A binder for this site on the group-specific protein of the Bacillus cereus group has to deal with two kinds of chemistry side by side. Helices present methionines and other nonpolar side chains, while the adjoining loop is polar and rich in carboxylates. The problem is to cover the greasy surface without taking water away from polar groups that then find no partner.

The target sequence is: MLYKNLNWTLQRSIRMCVRRTMVTLLNNADYRFLEEGVSIVTDSFVCQVVADMMEERSFQGWSQFDFEIDDVEMKELIQKIEHSMRKRNSTLKQRNYYRRLLIDLRLNEDIPTDYLYMKKRLREMQAVKKELKRKEMEKKPATFTEIQKLKKM

The starting binder is a nanobody, numbered sequentially along its chain rather than by an antibody scheme: QVQLQESGGGLVQPGGSLRLSCSASGSSLSGNPVGWYRQALGKQRELVANIAGSGSTDYIDSVKGRFTISRDNAKNMVYLQMNSLKPEDTAVYFCNAFVYNWSSPRSLKVYWGQGTQVTVSS

Computed backbone of the complex, before any changes:
């Protein structure tokens, strides 16, 4: 039975597993491979999502059904999930934290409307701030130029 | 075409042991999750044990400590070692596999074997 012909509850269960798998992959990479306006859904990414979802325990609930999902349908599902993730609205807490980081690092940029790209930028700014704080705690004599280089990141 | 075949069933006394085998033709089981299910007469088919592509295993509570699922990728085989067998373990045992076909056209599909009978009786 093709995936599109499965009942809604089973389709939803599979979709939620795919979504969780995608979130885990992005988090494990600290969003490093994410670029604004560039889809993350390559053939390699699709294969990795399938491989990882086959490790999920919810997989056991599906395996009793005689179904198939082809590469085209899987890729379309993953692309729809990516689109939904990027269109997600940031929370007030996330926007406030983003603005705080911009102030602390003396950066002048808008908060991205692309939710996944915003998450990447948060991770990058957090890493720079942590490094600046580490150098200050070490009492390292840092030149003004070194500090300005870190802020450009 | 992918085909699964179970073997190793039979009649055994309570407390005895059996080793079930699941062989595959037409595709590799390596990297693909494989499960063992059982269906007693007049009952619904139930999961018994599962082995993920990584080798991680999972069992239902009633068989923990007695049954062991394992994989031999070189032989394209998955096994279910059943020890301390009880009359309530009497059932037809099935293996299944979720196989991702990496060749075009790519697909993820469930395959089932025909089943093998296990009878635990004095």
């Amino acid at each position: 039975m093709l995936y599109k012909n499965l009942n809604w509850t089973l389709q939803r269960s599979i979709r939620m597993c795919v979504r969780r798998t995608m979130v885990t992959l992005l988090n494990n990479a600290d969003y490093r491979f994410l670029e604004e306006g560039v889809s993350i859904v390559t053939d390699s990414f699709v294969c990795q999502v399938v491989a990882d979802m086959m490790e999920e325990r919810s997989f056991q609930g599906w395996s009793q059904f005689d179904f198939e999902i082809d590469d085209v349908e899987m890729k379309e599902l993953i692309q729809k999930i990516e689109h939904s993730m990027r269109k997600r609205n940031s929370t007030l807490k996330q926007r406030n934290y983003y603005r705080r980081l911009l102030i602390d690092l003396r950066l002048n940029e808008d908060i991205p409307t692309d939710y996944l790209y915003m998450k990447k930028r948060l991770r990058e700014m957090q890493a720079v701030k942590k490094e600046l704080k580490r150098k200050e705690m070490e009492k390292k004599p840092a030149t003004f130029t070194e500090i300005q280089k870190l802020k450009k990141m | 075409q992918v085909q699964l075949q179970e073997s190793g069933g039979g009649l055994v006394q309570p407390g005895g042991s059996l080793r079930l085998s699941c062989s595959a033709s037409g595709s590799s089981l390596s990297g693909n999750p494989v499960g063992w299910y059982r269906q007693a007469l007049g009952k619904q088919r139930e999961l018994v044990a599962n082995i993920a592509g990584s080798g991680s295993t999972d069992y239902i509570d009633s068989v923990k400590g007695r049954f062991t699922i394992s994989r031999d990728n070189a032989k394209n085989m998955v096994y279910l070692q059943m020890n301390s067998l009880k009359p309530e373990d009497t059932a037809v045992y099935f293996c299944n596999a979720f196989v991702y076909n990496w060749s075009s056209p790519r697909s993820l599909k469930v395959y089932w074997g025909q089943g093998t009978q296990v009878t635990v009786s004095s």

Nothing here is measured at the bench: the structures are predicted, and each edit is judged from its computed interface. Every variant is made from, and compared with, the best design so far, which I call the reference.

F98W/S107I, a pair of edits in CDR3, is expected to help. The binder's Phe98 lies against the target's Phe59, Trp62, Ser63 and Phe67, and tryptophan keeps those neighbours while adding a hydrogen bond to Ser63. An indole plausibly suits this spot because it offers both a broad aromatic face and a donor. At binder position 107, isoleucine gives up serine's hydrogen bond to the target's Glu68 but still rests on Glu68 and Asp70. Nearby, the binder's Tyr37 and Asn50 gain hydrogen bonds to the target's Gln60, while its Asn96 loses one to the Ser63 backbone. Neither edit can be credited alone, and both enter the reference.

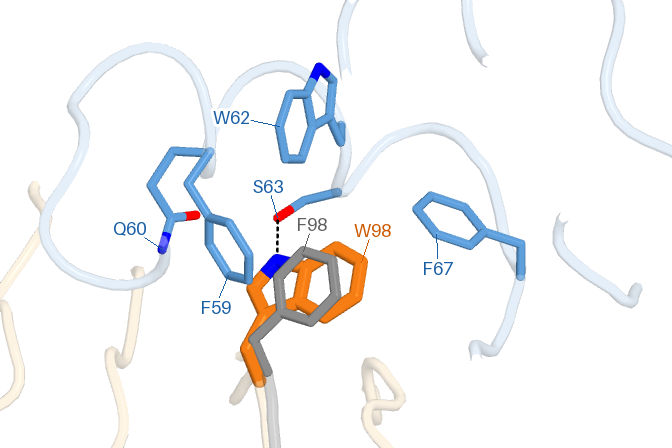
F98W is shown with the old side chain in gray, the new one in orange, and the target's Phe59, Gln60, Trp62, Ser63 and Phe67 in blue. Only one of the repeated predictions is pictured each time, with dashes for its possible hydrogen bonds; the text follows the consensus of the predictions, so the two can differ.

D58Q/L108M is expected to hurt. In CDR2, Asp58 forms a salt bridge with the target's Arg57, whereas neutral glutamine only leans on that arginine and hydrogen bonds to Gln60, which loses its bonds to the binder's Tyr37 and Asn50. In CDR3, Met108 keeps the main-chain hydrogen bond with the target's Ile69, but its side chain settles on Ile69 instead of Met54 and Phe59. Either the lost charge pair or the altered packing could be responsible, and neither edit is kept.

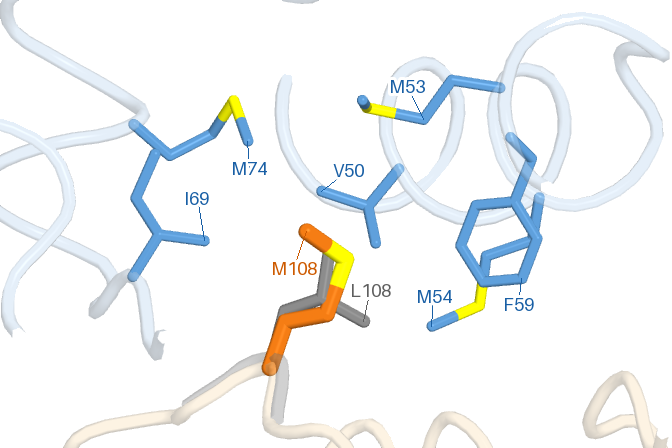
L108M is shown among the target's Val50, Met53, Met54, Phe59, Ile69 and Met74.

P33L, in CDR1, is expected to help a great deal. Proline already touches the target's Met54 and Phe59, and leucine has the same partners, while the binder's Trp98 now reaches Met54 too. That is a modest change in contacts for so large an effect. My inference is that the longer, branched side chain fills the space over this nonpolar helical surface more completely. Leu33 joins the reference.

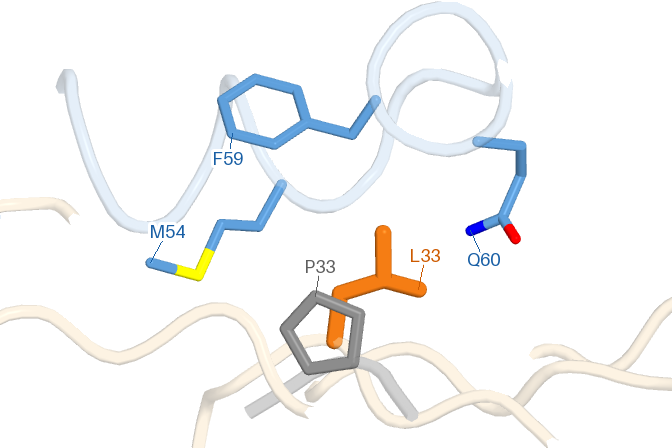
P33L is shown beside the target's Met54, Phe59 and Gln60.

With G53P, in CDR2, the prediction is essentially unchanged. The glycine backbone hydrogen bonds to the target's Glu55, and proline exchanges that bond for contact with Met54. Elsewhere, the binder's Leu108 picks up the target's Met74, while its Trp98 lets go of Met54. Gains and losses seem to cancel, so glycine stays.

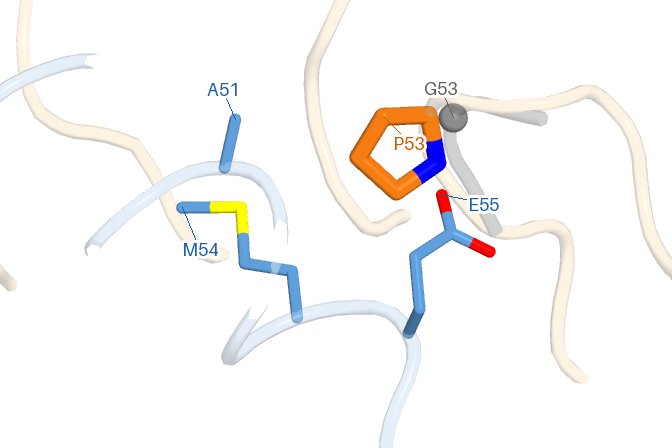
G53P is shown with the target's Ala51, Met54 and Glu55.

The CDR3 edit V99S is expected to help. Valine and serine both merely graze the target's Met54, so direct contacts do not explain the result. Around them, the binder's Tyr100, Leu108 and Val110 gain contact with the target's Asp71, Met74 and Asp66 respectively, while CDR2 loses some packing against Gln60 and Glu55. Serine may let CDR3 settle differently along the target, and it is carried forward.

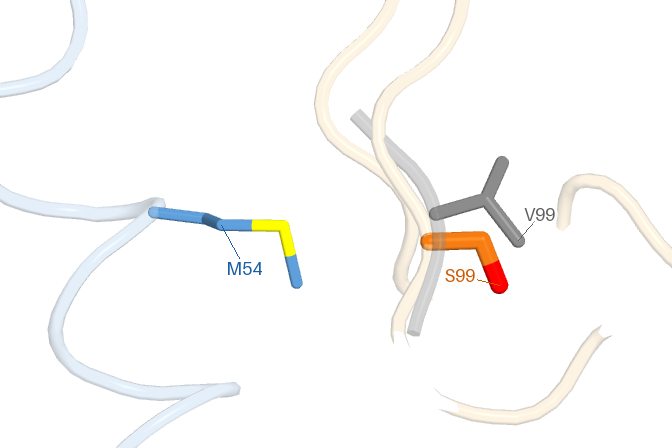
V99S is shown near the target's Met54.

A52R/I107T is expected to make no real difference. Ala52 in CDR2 hardly reaches the target, whereas arginine lies along the target's Glu55 and hydrogen bonds to its backbone, without a modelled salt bridge. Threonine at binder position 107 covers the target's Glu68 and Asp70 as isoleucine does. The added contacts may only repay the cost of ordering and desolvating an arginine. The reference stands.

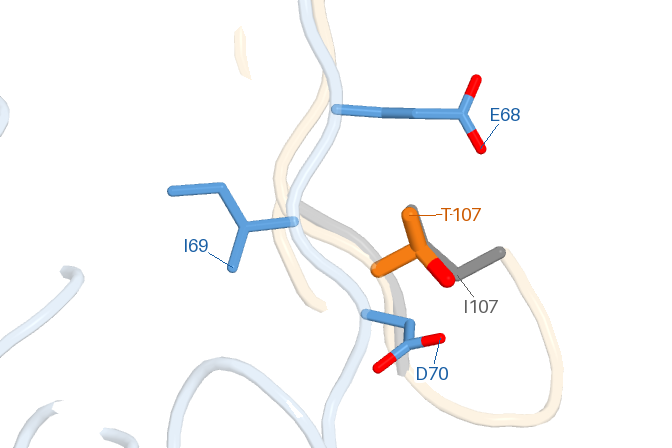
I107T is shown against the target's Glu68, Ile69 and Asp70.

L108P is expected to hurt severely. In the reference, Leu108 does two jobs: its side chain sits among the target's Val50, Phe59, Ile69 and Met74, and its main chain hydrogen bonds with that of Ile69. With proline, the complex cannot be modelled reliably, so there are no new contacts to read. Proline has no amide hydrogen, restricts the backbone and has a shorter reach, so it could compromise both jobs. Leucine is retained.

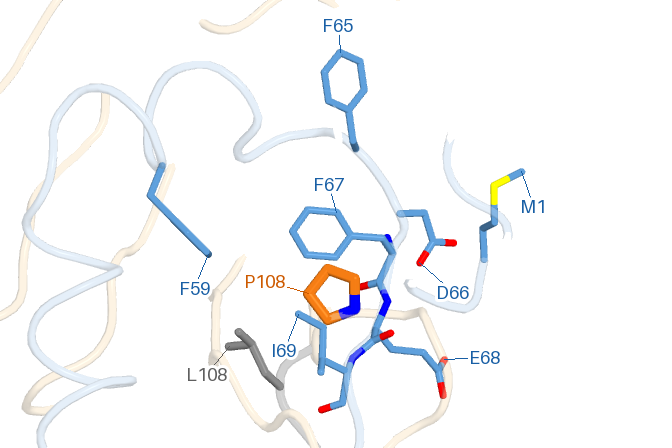
L108P is laid onto the reference pose, with the target's Phe59 and Phe65 through Ile69 among the residues drawn.

The pair I107M/L108W is expected to hurt badly. The binder's Met107 keeps the contacts with the target's Glu68 and Asp70. Its Trp108 preserves the main-chain bond and all of leucine's partners, and also touches the target's Met53, Met54 and Phe67. Touching more residues need not mean fitting better, since a bulky ring may simply crowd them. This pair cannot by itself assign the blame, and it is set aside.

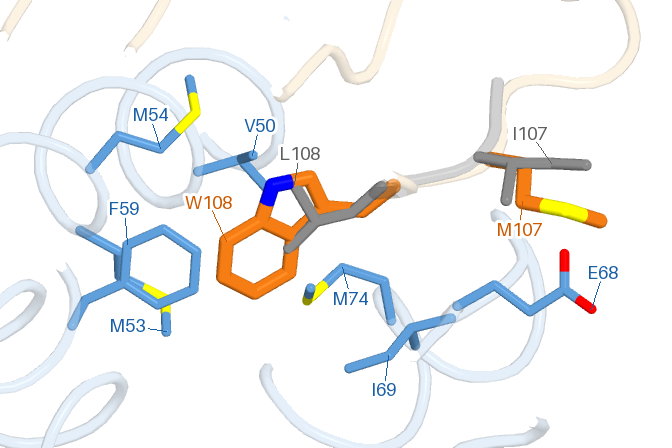
I107M/L108W is shown with the target's Val50, Met53, Met54, Phe59, Glu68, Ile69 and Met74.

Taken alone, L108W is also expected to hurt greatly, so the tryptophan is enough for a large loss without Met107. It still pairs with the backbone of the target's Ile69 and touches Val50, Ile69 and Met74, but it trades Phe59 for Met53. The binder's Tyr100 also loses contact with the target's Val46. I read this as a hydrophobic pocket that is selective about shape and accepts an indole poorly. The reference keeps Leu108.

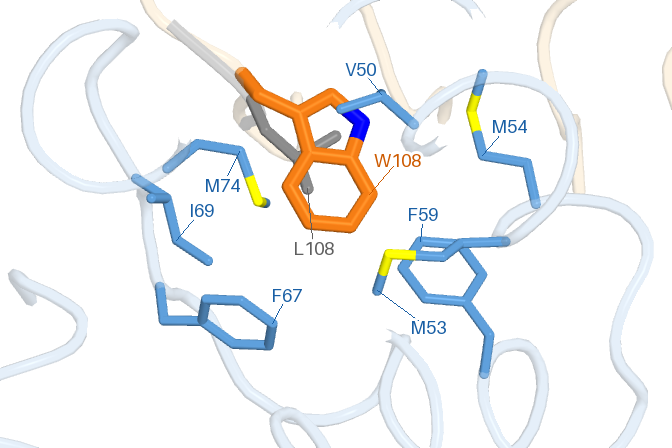
L108W is shown among the target's Val50, Met53, Met54, Phe59, Phe67, Ile69 and Met74.

L33K/L108G is expected to hurt by a wide margin. No dependable arrangement of the two proteins emerges, so the reasoning rests on what is removed. The binder's Leu33 covers the target's Met54, Phe59 and Gln60, and lysine would bring a charge to that largely nonpolar patch. Glycine at binder position 108 would vacate the pocket and loosen the backbone. Either could be damaging, and both edits are dropped.

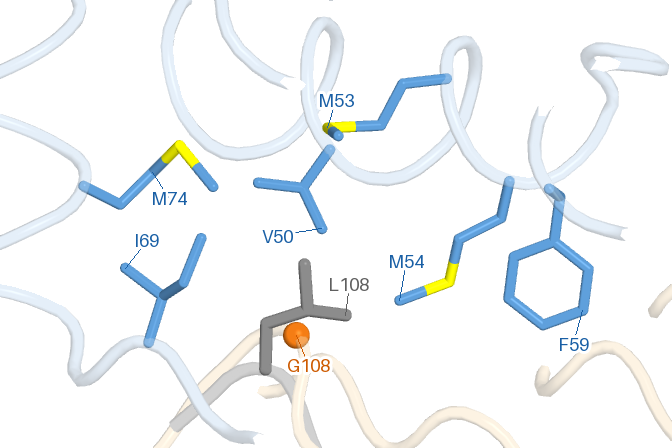
L108G is shown with the target's Val50, Met53, Met54, Phe59, Ile69 and Met74.

For Y100F, in CDR3, the expected effect is neutral. Tyrosine lies against the target's Val46, Cys47, Val50 and Asp71 and hydrogen bonds to Asp71. Phenylalanine loses that bond and the Cys47 contact but holds the rest, while the binder's framework residue Trp112 gains a hydrogen bond to the target's Asp66. The ring appears to matter more than its hydroxyl, perhaps because water serves the aspartate about as well. Tyr100 remains.

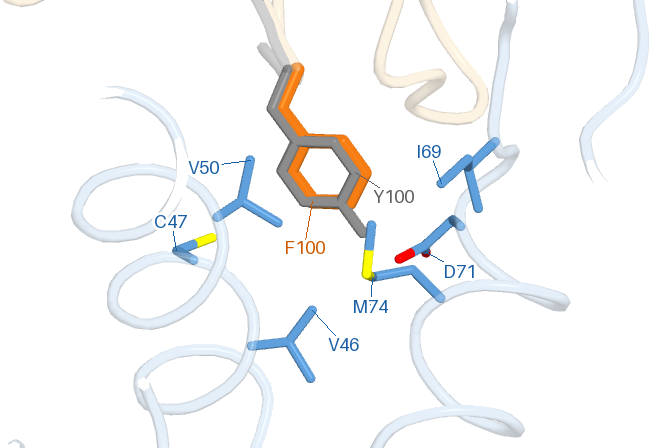
Y100F is shown beside the target's Val46, Cys47, Val50, Ile69, Asp71 and Met74.

R106G/K109R, both in CDR3, is expected to hurt heavily. The binder's Arg106 rests on the target's Cys47 and Asp71 and pairs with the Asp71 main chain. Glycine still hydrogen bonds to Asp71 through its backbone but loses the packing. At binder position 109, arginine adds a salt bridge to the target's Glu68, which lysine only touches. The missing side chain and extra flexibility at 106 seem the likelier cause, though the edits are not separated. The new charge pair does not rescue the variant, and the reference is unchanged.

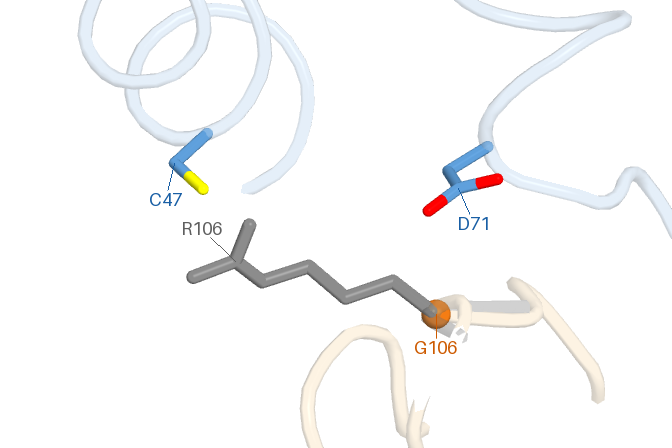
R106G is shown with the target's Cys47 and Asp71.

Together, the edits I107Y/V110N are expected to hurt. Tyrosine keeps isoleucine's target neighbours, Glu68 and Asp70. Further along CDR3, Val110 leans on the target's Asp66, whereas asparagine hydrogen bonds to Asp66 and to the backbone of Ser63 and Phe65. Those bonds may not repay the cost of taking an amide out of water, or the bulky tyrosine may be at fault. The contacts do not settle it, and neither edit is adopted.

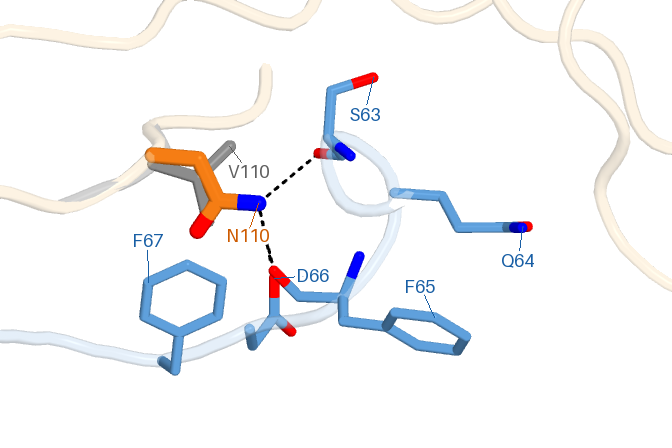
V110N is shown along the target's Ser63, Gln64, Phe65, Asp66 and Phe67.

G53I/L108S is expected to hurt very substantially. The binder cannot be placed on the target with any confidence. Serine at binder position 108 would be small and polar in a pocket lined by the target's Val50, Phe59, Ile69 and Met74, which fits the other losses at this position. Isoleucine might also disturb CDR2 where Gly53 bonds to the target's Glu55, so the cause may be shared. Both are discarded.

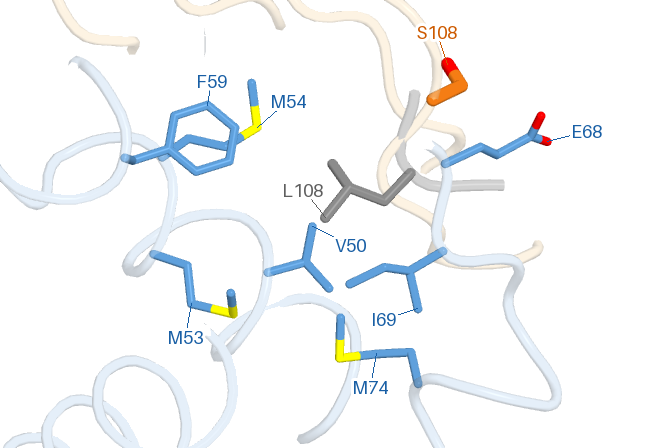
L108S is shown among the target's Val50, Met53, Met54, Phe59, Glu68, Ile69 and Met74.

V110T is expected neither to help nor to hurt. Threonine has nearly the shape of valine and keeps its contact with the target's Asp66, while the binder's Asn96 gains a hydrogen bond to the target's Ser63. The position evidently tolerates some polarity on a small, branched side chain. Valine stays in the reference.

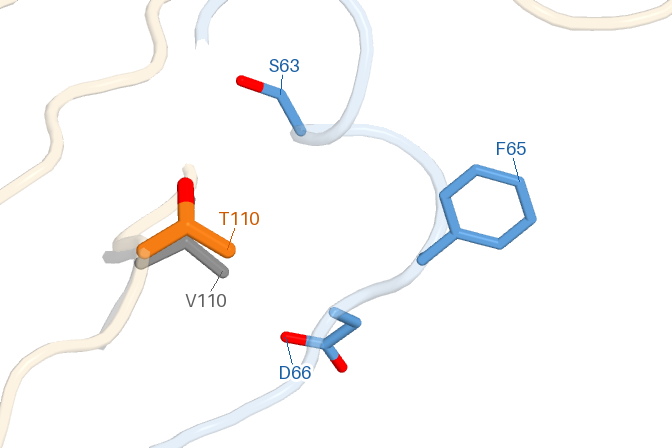
V110T is shown near the target's Ser63, Phe65 and Asp66.

I107P is expected to hurt sharply. Where isoleucine lies across the target's Glu68 and Asp70, proline only skims the stretch from Glu68 to Asp71. The disturbance spreads: the binder's Arg106 loses its main-chain bond with the target's Asp71 and its contact with Cys47, and the binder's Tyr100 no longer packs against Asp71. Since other side chains at 107 all maintain the local contacts, proline probably distorts the backbone that aligns CDR3 with the target loop. It is not kept.

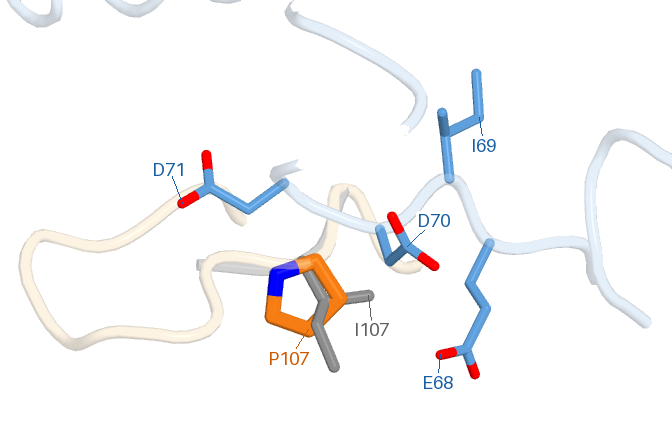
I107P is shown with the target's Glu68, Ile69, Asp70 and Asp71.

The best design overall is P33L/F98W/V99S/S107I, which has a confidently modelled interface and is predicted to be far better than the start. Its sequence is: QVQLQESGGGLVQPGGSLRLSCSASGSSLSGNLVGWYRQALGKQRELVANIAGSGSTDYIDSVKGRFTISRDNAKNMVYLQMNSLKPEDTAVYFCNAWSYNWSSPRILKVYWGQGTQVTVSS

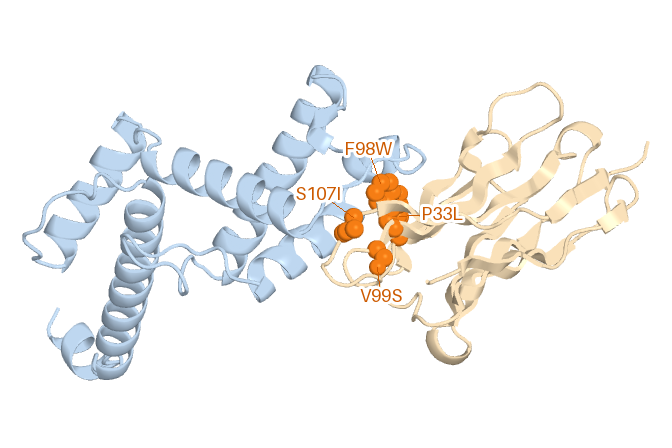
The whole final complex is shown with the target in pale blue, the binder in pale orange, and the side chains changed by P33L/F98W/V99S/S107I as orange spheres.

The predictions favor a binder that fits nonpolar side chains onto the target's helices and runs CDR3 along its acidic loop, backbone to backbone. Leucine at binder position 33, over the target's Met54 and Phe59, gives the clearest gain, and leucine is preferred to everything else tried at 108. Aromatic rings suit binder positions 98 and 100, with tyrosine or phenylalanine serving at 100, although the benefit of Trp98 is seen only together with Ile107. Serine is favored over valine at 99, apparently indirectly, and valine or threonine will do at 110. On the weaker evidence of paired edits, the binder should also keep Arg106, and keep Asp58 opposite the target's Arg57.

The predictions disfavor proline at binder position 107 or 108, where the main chain runs beside the target's Ile69 and Asp71. They also disfavor tryptophan at 108, and probably very small or polar residues there. Extra hydrogen bonds or a new salt bridge do not reliably improve predicted binding, so the fit of the hydrophobic side chains and the backbone pairing come first.